The target was the ribonuclease P protein component from Prevotellaceae.

Target sequence: MSTSDFPRRYTFGKPEHLCLERDINQLFSSRQKSIIAFPLRLLMLVVPYSGSGPHAKVLISVSKRHFKHAVDRNRAKRQVREAYRLQKHRLLEHIPEQSAVHLAFIWLSDDPMPSDLVHKRMLTLLNRAADRLQMGEAPQSTPQ

Starting binder sequence: MSEEQRELEFMLRYLGRVLARADAENPADRARVARILRIMRERFPGYEIEVVLDGVRIPELAEN

A model of the two together, with the target as the first chain:
Amino acid sequence: MSTSDFPRRYTFGKPEHLCLERDINQLFSSRQKSIIAFPLRLLMLVVPYSGSGPHAKVLISVSKRHFKHAVDRNRAKRQVREAYRLQKHRLLEHIPEQSAVHLAFIWLSDDPMPSDLVHKRMLTLLNRAADRLQMGEAPQSTPQ
Amino acid sequence: MSEEQRELEFMLRYLGRVLARADAENPADRARVARILRIMRERFPGYEIEVVLDGVRIPELAEN
């Protein structure tokens, strides 16, 4: 029997999708703090962990305002998905055990982008998001 | 969608076009991005936006 604690996973399956309307609305509600590393914008919300499933759920958004044709939007979504799945450990390893995160990656460019650029900017966002998790910790000593 | 949200999205598209051409090693480009972020902070005080340009954080600071 395999454990769920395998070292790093590079997949991005359906349980990792942020899809409940309530959760999406909560993520996009007021007073957002966001990080931009062009061509991407990241929104992140820390929530209590539900007790099962992945610690991160992700929405990827590419608006018709940027690309008229669906093939171009789907290509951009695929680029972001690929970049996330390969690098998500940079953030996931820093999520406290009792917490989960909801993420949105929002495309900002009117132009297509090279995949290696999207990959580099995703890394920037994930590292910065991990830093914000550390800054958001209360000065809670867990007394030892 | 509120009028404020629509205006924010317009300014984010404008910022995106500026960022597409910005060089993080060029002080003038960094200053231009910082000025835009200051304008956005004044216009949209309920939102906090951080920009990282090629690994350099661009703060929302006033320029002298």
């Amino acid at each position: 029997m395999s454990t769920s604690d395998f070292p790093r996973r590079y997949t991005f399956g359906k349980p990792e999708h942020l899809c409940l309307e309530r959760d999406i609305n909560q993520l996009f509600s007021s007073r957002q703090k966001s990080i931009i590393a062009f061509p991407l914008r990241l929104l992140m919300l820390v929530v209590p962990y539900s007790g099962s499933g992945p610690h991160a759920k992700v929405l990827i958004s590419v608006s018709k305002r940027h690309f008229k044709h669906a093939v171009d939007r789907n290509r951009a979504k695929r680029q972001v998905r690929e970049a996330y799945r390969l690098q998500k450990h940079r953030l996931l390893e820093h999520i406290p055990e009792q917490s989960a995160v909801h993420l949105a990656f929002i495309w900002l460019s009117d132009d297509p982008m090279p995949s290696d650029l999207v990959h580099k900017r995703m890394l920037t966002l994930l590292n910065r998001a991990a830093d914000r998790l550390q800054m958001g910790e209360a000065p809670q000593s867990t007394p030892q | 969608m509120s009028e404020e949200q629509r205006e924010l999205e317009f300014m984010l598209r404008y910022l995106g076009r500026v960022l597409a051409r910005a060089d993080a090693e060029n002080p003038a480009d960094r200053a231009r991005v910082a000025r835009i972020l200051r304008i956005m902070r004044e216009r949209f005080p309920g939102y906090e936006i951080e920009v990282v340009l090629d690994g350099v954080r661009i703060p929302e600071l006033a320029e002298n």

Every structure and every judgment about binding below came from computation, and none was measured.

The first step combined E48S, I49W and V51L in the binder's first strand, and the variant was predicted to bind worse than the starting design. Glu48 had paired its backbone with target Gln32 and Ser34 and rested against Lys33, whereas serine kept only the Ser34 pairing. Trp49 and Leu51 both lay against target Ile36, but that packing apparently did not offset the loosened strand.

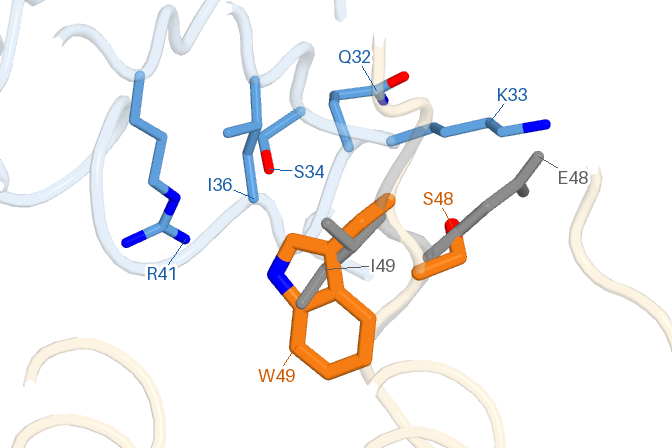
E48S and I49W near target Gln32, Lys33, Ser34 and Ile36, with old side chains in gray, new ones in orange and target residues in blue. Only one of the repeated predictions is pictured each time, with dashes for its possible hydrogen bonds; the description keeps to bonds found in a majority of the models.

G16A, in the first helix, made the binder more likely to bind, by the model. Glycine had only grazed target Phe38, while alanine's methyl group packed against the ring. Alanine also favors a helix more than glycine does, so both effects may have helped. This design became the parent, the one on which further substitutions were made.

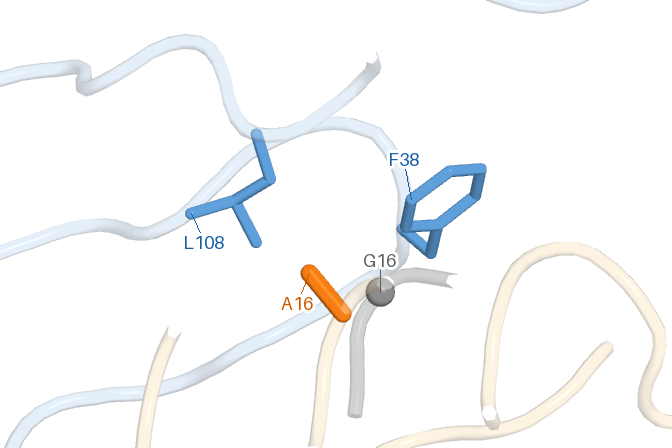
G16A beside target Phe38 and Leu108.

With L15F, A16P, A20G and I49V together, the design was expected to be a much weaker binder. The model could not place it reliably, so its contacts were unknown. In the parent, Ala16 and Ala20 both sat against target Phe38, and proline and glycine may have destabilized the helix that held them there.

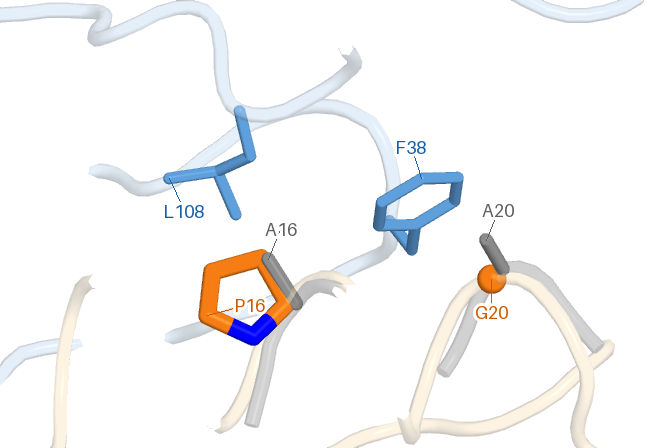
A16P and A20G with target Phe38 and Leu108.

The single loop substitution D54N was far inferior by the score. Asp54 had formed a salt bridge with target Arg121, and asparagine made no stable contact. Because the two side chains are nearly the same size, the negative charge was probably what mattered.

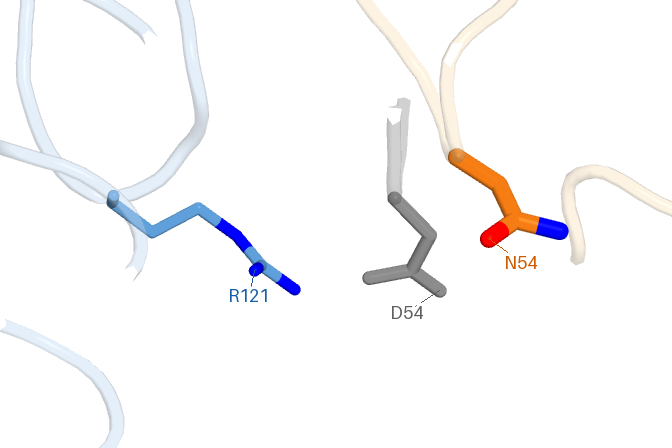
D54N next to target Arg121.

A step joining E4S, E9D, E48I and E50F was predicted to bind far worse, and it yielded no trustworthy pose. In the parent, binder Glu4 had formed a salt bridge with target Arg31, Glu48 with Lys33, and Glu50 with Arg128 and Arg132. Stripping these acids from a binder facing so basic a surface was a plausible cause, though no one substitution could be blamed.

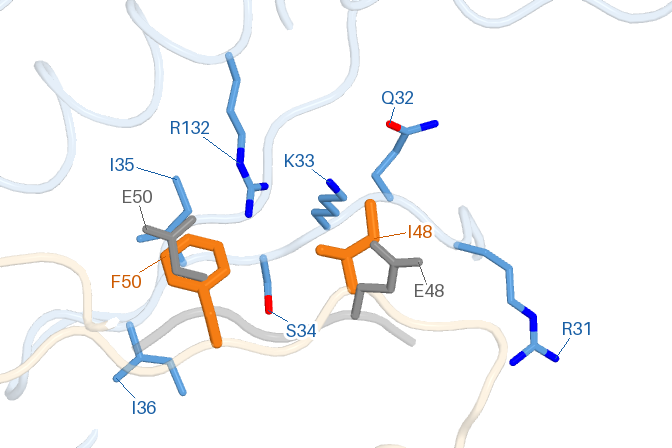
E50F and E48I, laid onto the parent's pose, near target residues Arg31 to Ile36 and Arg132.

E9Y, L12Y, G46V and I49L left the design less likely to bind, by the model. Each gained contacts: Tyr9 hydrogen-bonded to target Arg65, Tyr12 met Ile36 and Arg41, Val46 reached Gln32, and Leu49 lay on Ser34 and Ile36. However, binder Glu48 lost its backbone pairing with target Ser34, and the Glu4 salt bridge disappeared. The added bulk may have disturbed the fit.

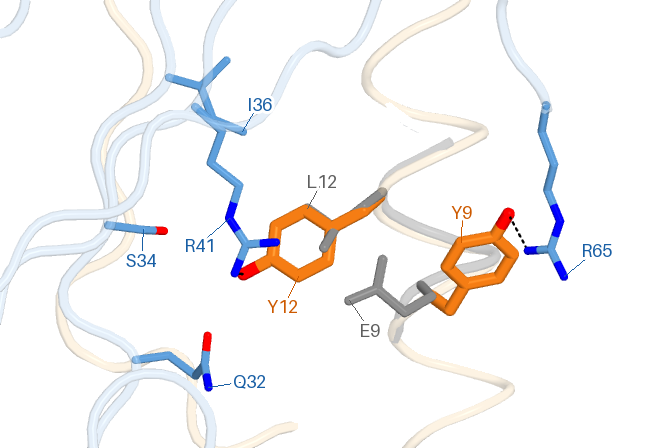
L12Y and E9Y with target Ile36, Arg41 and Arg65.

On its own, A20L was inferior to the parent by the score. Leucine packed on target Phe38 just as alanine had, and binder Arg13 even gained a salt bridge with target Asp110. The contacts did not explain the decline.

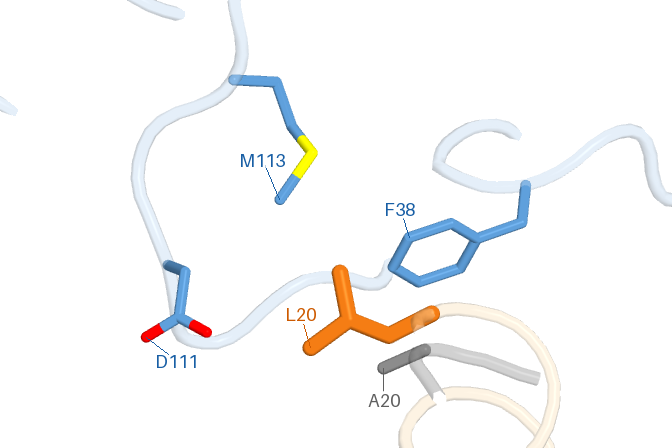
A20L near target Phe38, Asp111 and Met113.

L12I was expected to give a stronger binder, and it became the parent. Leucine had only skimmed target Ile36 and Arg41, whereas isoleucine, which branches closer to the helix backbone, packed against Arg41. Elsewhere, binder Gln5 gained a hydrogen bond to the backbone of target Phe28 and Glu48 a salt bridge with Arg132, while Glu4 lost Arg31. The change of shape seemed to settle the helix more favorably.

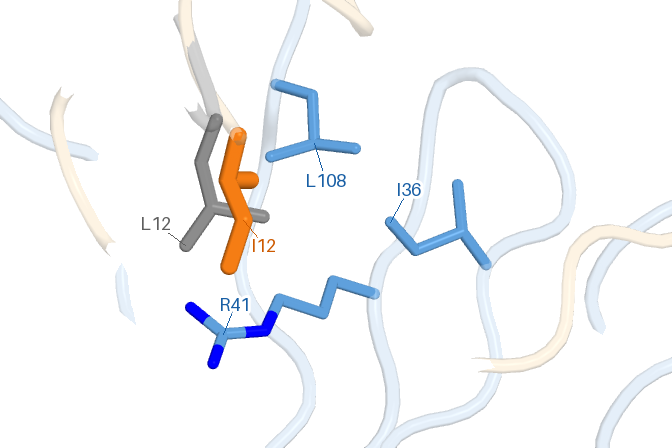
L12I among target Ile36, Arg41 and Leu108.

The charge reversal E9R was predicted to bind worse. In this parent, Glu9 on the helix formed a salt bridge with target Arg41. Arginine found no lasting partner, presumably because the target's nearby positive charges repelled it, and the bridge from binder Glu48 to target Arg132 was also lost.

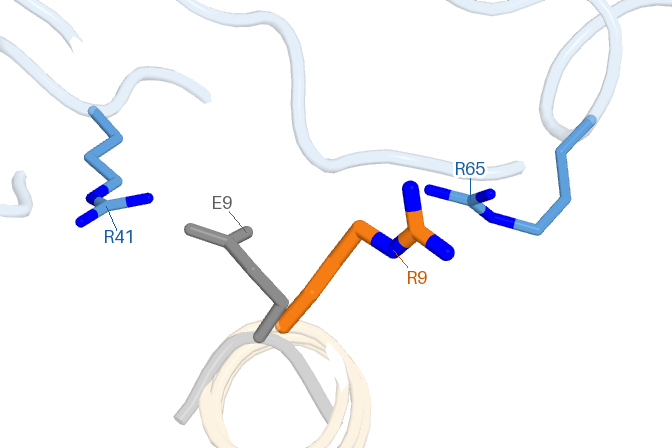
E9R with target Arg41 and Arg65.

The helix substitutions I12L, R13F and A16Q made binding much less likely, by the model. Leu12 hardly reached target Arg41, Phe13 gave up the contact that arginine had made with Arg65, and Gln16 kept Leu108 but lost Phe38. The reversal at position 12 probably contributed, and polar glutamine seemed a poor match for the hydrophobic patch.

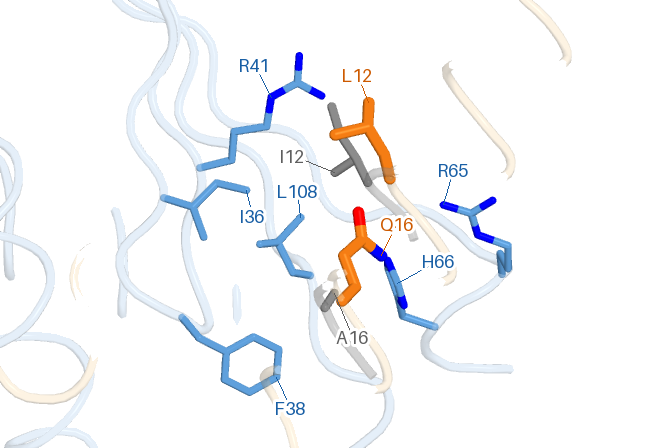
A16Q and I12L near target Phe38, Arg41 and Leu108.

Next came V52I, L61A and E63P, which together were superior by the score and were carried forward. On the strand, Ile52 preserved valine's backbone pairing with target Ile36 and its packing on Thr124, and its extra carbon also reached Arg128. Loop positions 61 and 63 had no consistent target contact before or after. Position 52 was therefore the likeliest source of the gain, although it was not tested alone.

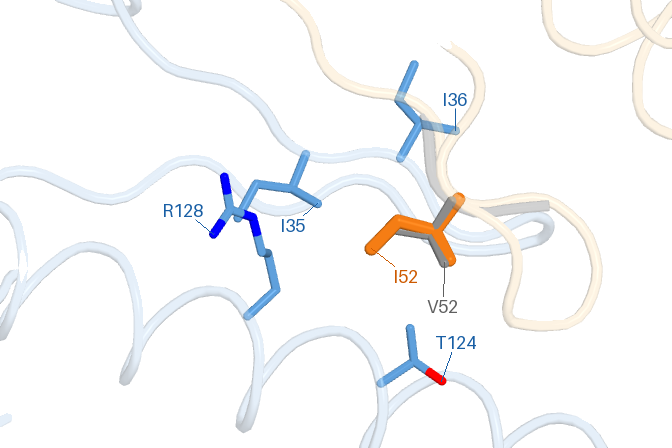
V52I with target Ile35, Ile36, Thr124 and Arg128.

Combining Q5Y, V51D and D54Y produced what was expected to be a far weaker binder, docked in a different pose. Tyr5 lay on target Arg41, and Asp51 lost valine's light touch on Ile36. Tyr54 exchanged the salt bridge with target Arg121 for a backbone hydrogen bond, echoing the loss of charge in D54N.

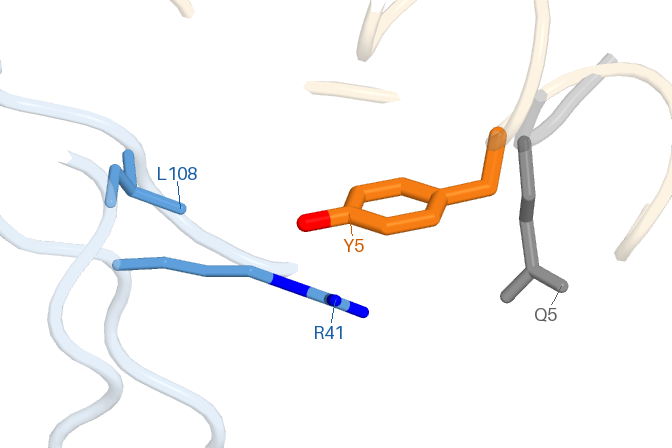
Q5Y near target Arg41 and Leu108, with the old binder laid onto the new pose.

Q5W, R13F and A16I were also predicted to bind far worse. Trp5 had no stable contact, but glutamine had been only marginally engaged in this parent. Phe13 still packed on target Arg65, and Ile16 on Phe38 and Leu108. The contacts thus offered little explanation, though crowding at position 16 was one possibility.

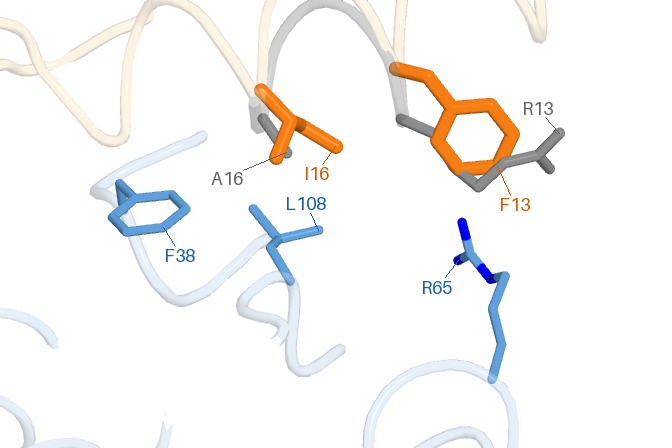
A16I and R13F with target Phe38, Arg65 and Leu108.

The step bringing E9A, G46N, E48F and E50R was far inferior by the score. The pose changed, and none of the new residues held on to the target. Gone were the salt bridges from Glu9 to target Arg41, from Glu48 to Arg132, and from Glu50 to Arg128 and Arg132, along with the strand pairing at binder positions 48 and 50. Arg50 would also have put a positive charge where the target offered arginines.

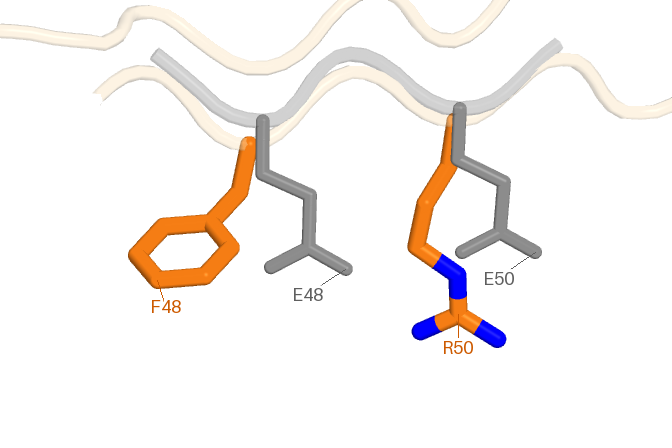
E50R and E48F, with the old binder laid onto the new pose and no target residue close enough to draw.

With R13Q, A20F and I52M, the design was about as likely to bind as the parent, by the model, and the parent was retained. Gln13 removed a positive charge near target Arg65 but loosened the packing there. Phe20 touched Met113 as well as Phe38, and Met52 reproduced isoleucine's contacts. Gains and losses may have cancelled, but a large residue at position 20 was evidently tolerable in this combination.

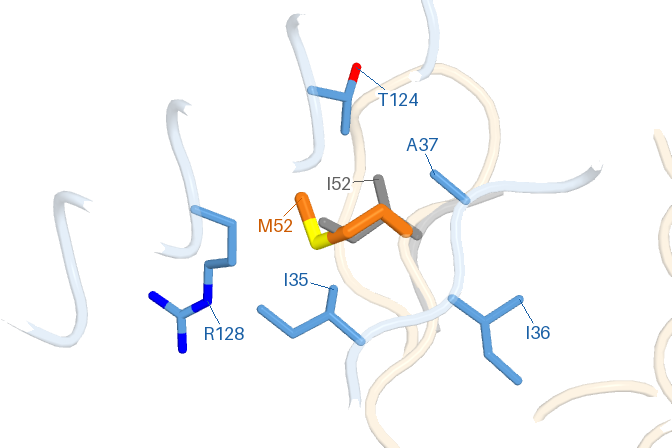
I52M with target Ile36, Thr124 and Arg128.

E9H, A16M, G46V and E50Q were expected to make a much weaker binder. The pose shifted, leaving all the new side chains without stable contacts. Neither His9 nor Gln50 could supply the negative charge that had engaged target Arg41, Arg128 and Arg132, and Met16 did not keep alanine's place on Phe38 and Leu108.

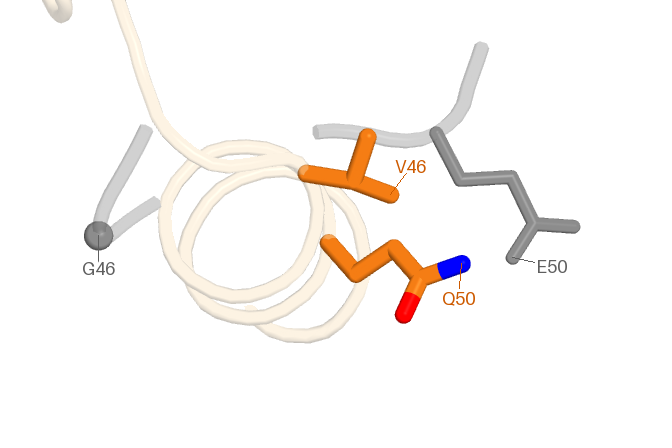
E50Q and G46V, with the old binder laid onto the new pose and no target residue within drawing range.

A step with L8F, I49V, R57L and E60P was predicted to bind better, and it became the parent. Phe8, on the helix, brushed target Gln32 and Arg41, Val49 stayed in light contact with Ser34 and Ile36, and Pro60 made no steady contact. In the loop, Leu57 removed a positive charge that had sat close to target Arg128. Relief of that repulsion was a reasonable explanation, though no variant isolated it.

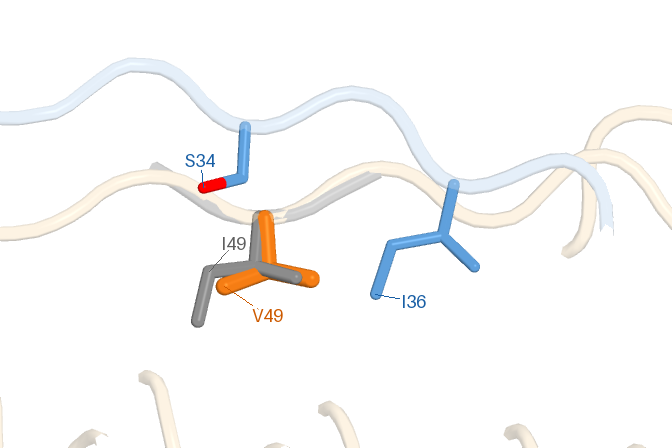
I49V beside target Ser34 and Ile36.

This design was the best overall, far superior to the start by the score and with a confidently predicted interface. It carried L8F, L12I, G16A, I49V, V52I, R57L, E60P, L61A and E63P.

Final binder sequence: MSEEQREFEFMIRYLARVLARADAENPADRARVARILRIMRERFPGYEVEVILDGVLIPPAAPN

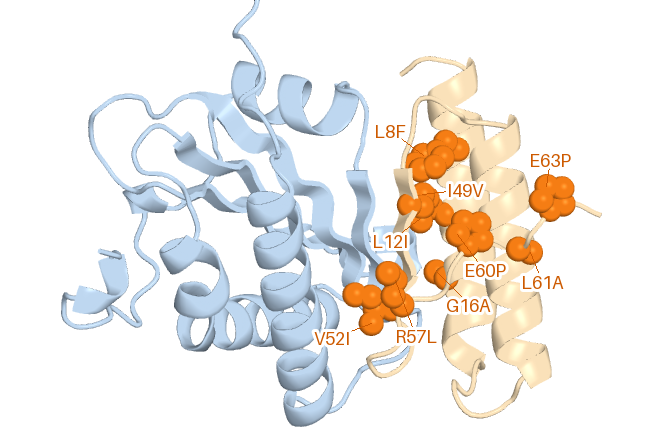
The whole final complex, with the target pale blue, the binder pale orange and the side chains that differ from the start as orange spheres.

For this target, the predictions favored a binder strand pairing its backbone with target Gln32, Ser34 and Ile36 through positions 48, 50 and 52. They also favored acids facing the target's arginines: Glu9 for Arg41, Glu48 and Glu50 for Arg132, Glu50 also for Arg128, and Asp54 for Arg121. The evidence was clearest at positions 9 and 54, which were changed alone.

The preferred hydrophobic residues were isoleucine at binder position 12 against target Arg41, alanine at 16 beside Phe38 and Leu108, and isoleucine or perhaps methionine at 52 against Thr124 and Arg128. Binder Leu19 and Ala20 covered Phe38. The predictions argued against removing the acids, putting arginine at position 9 or leucine at 20, and, less certainly, against helix-breaking residues, bulk at position 16 and positive charge near target Arg128.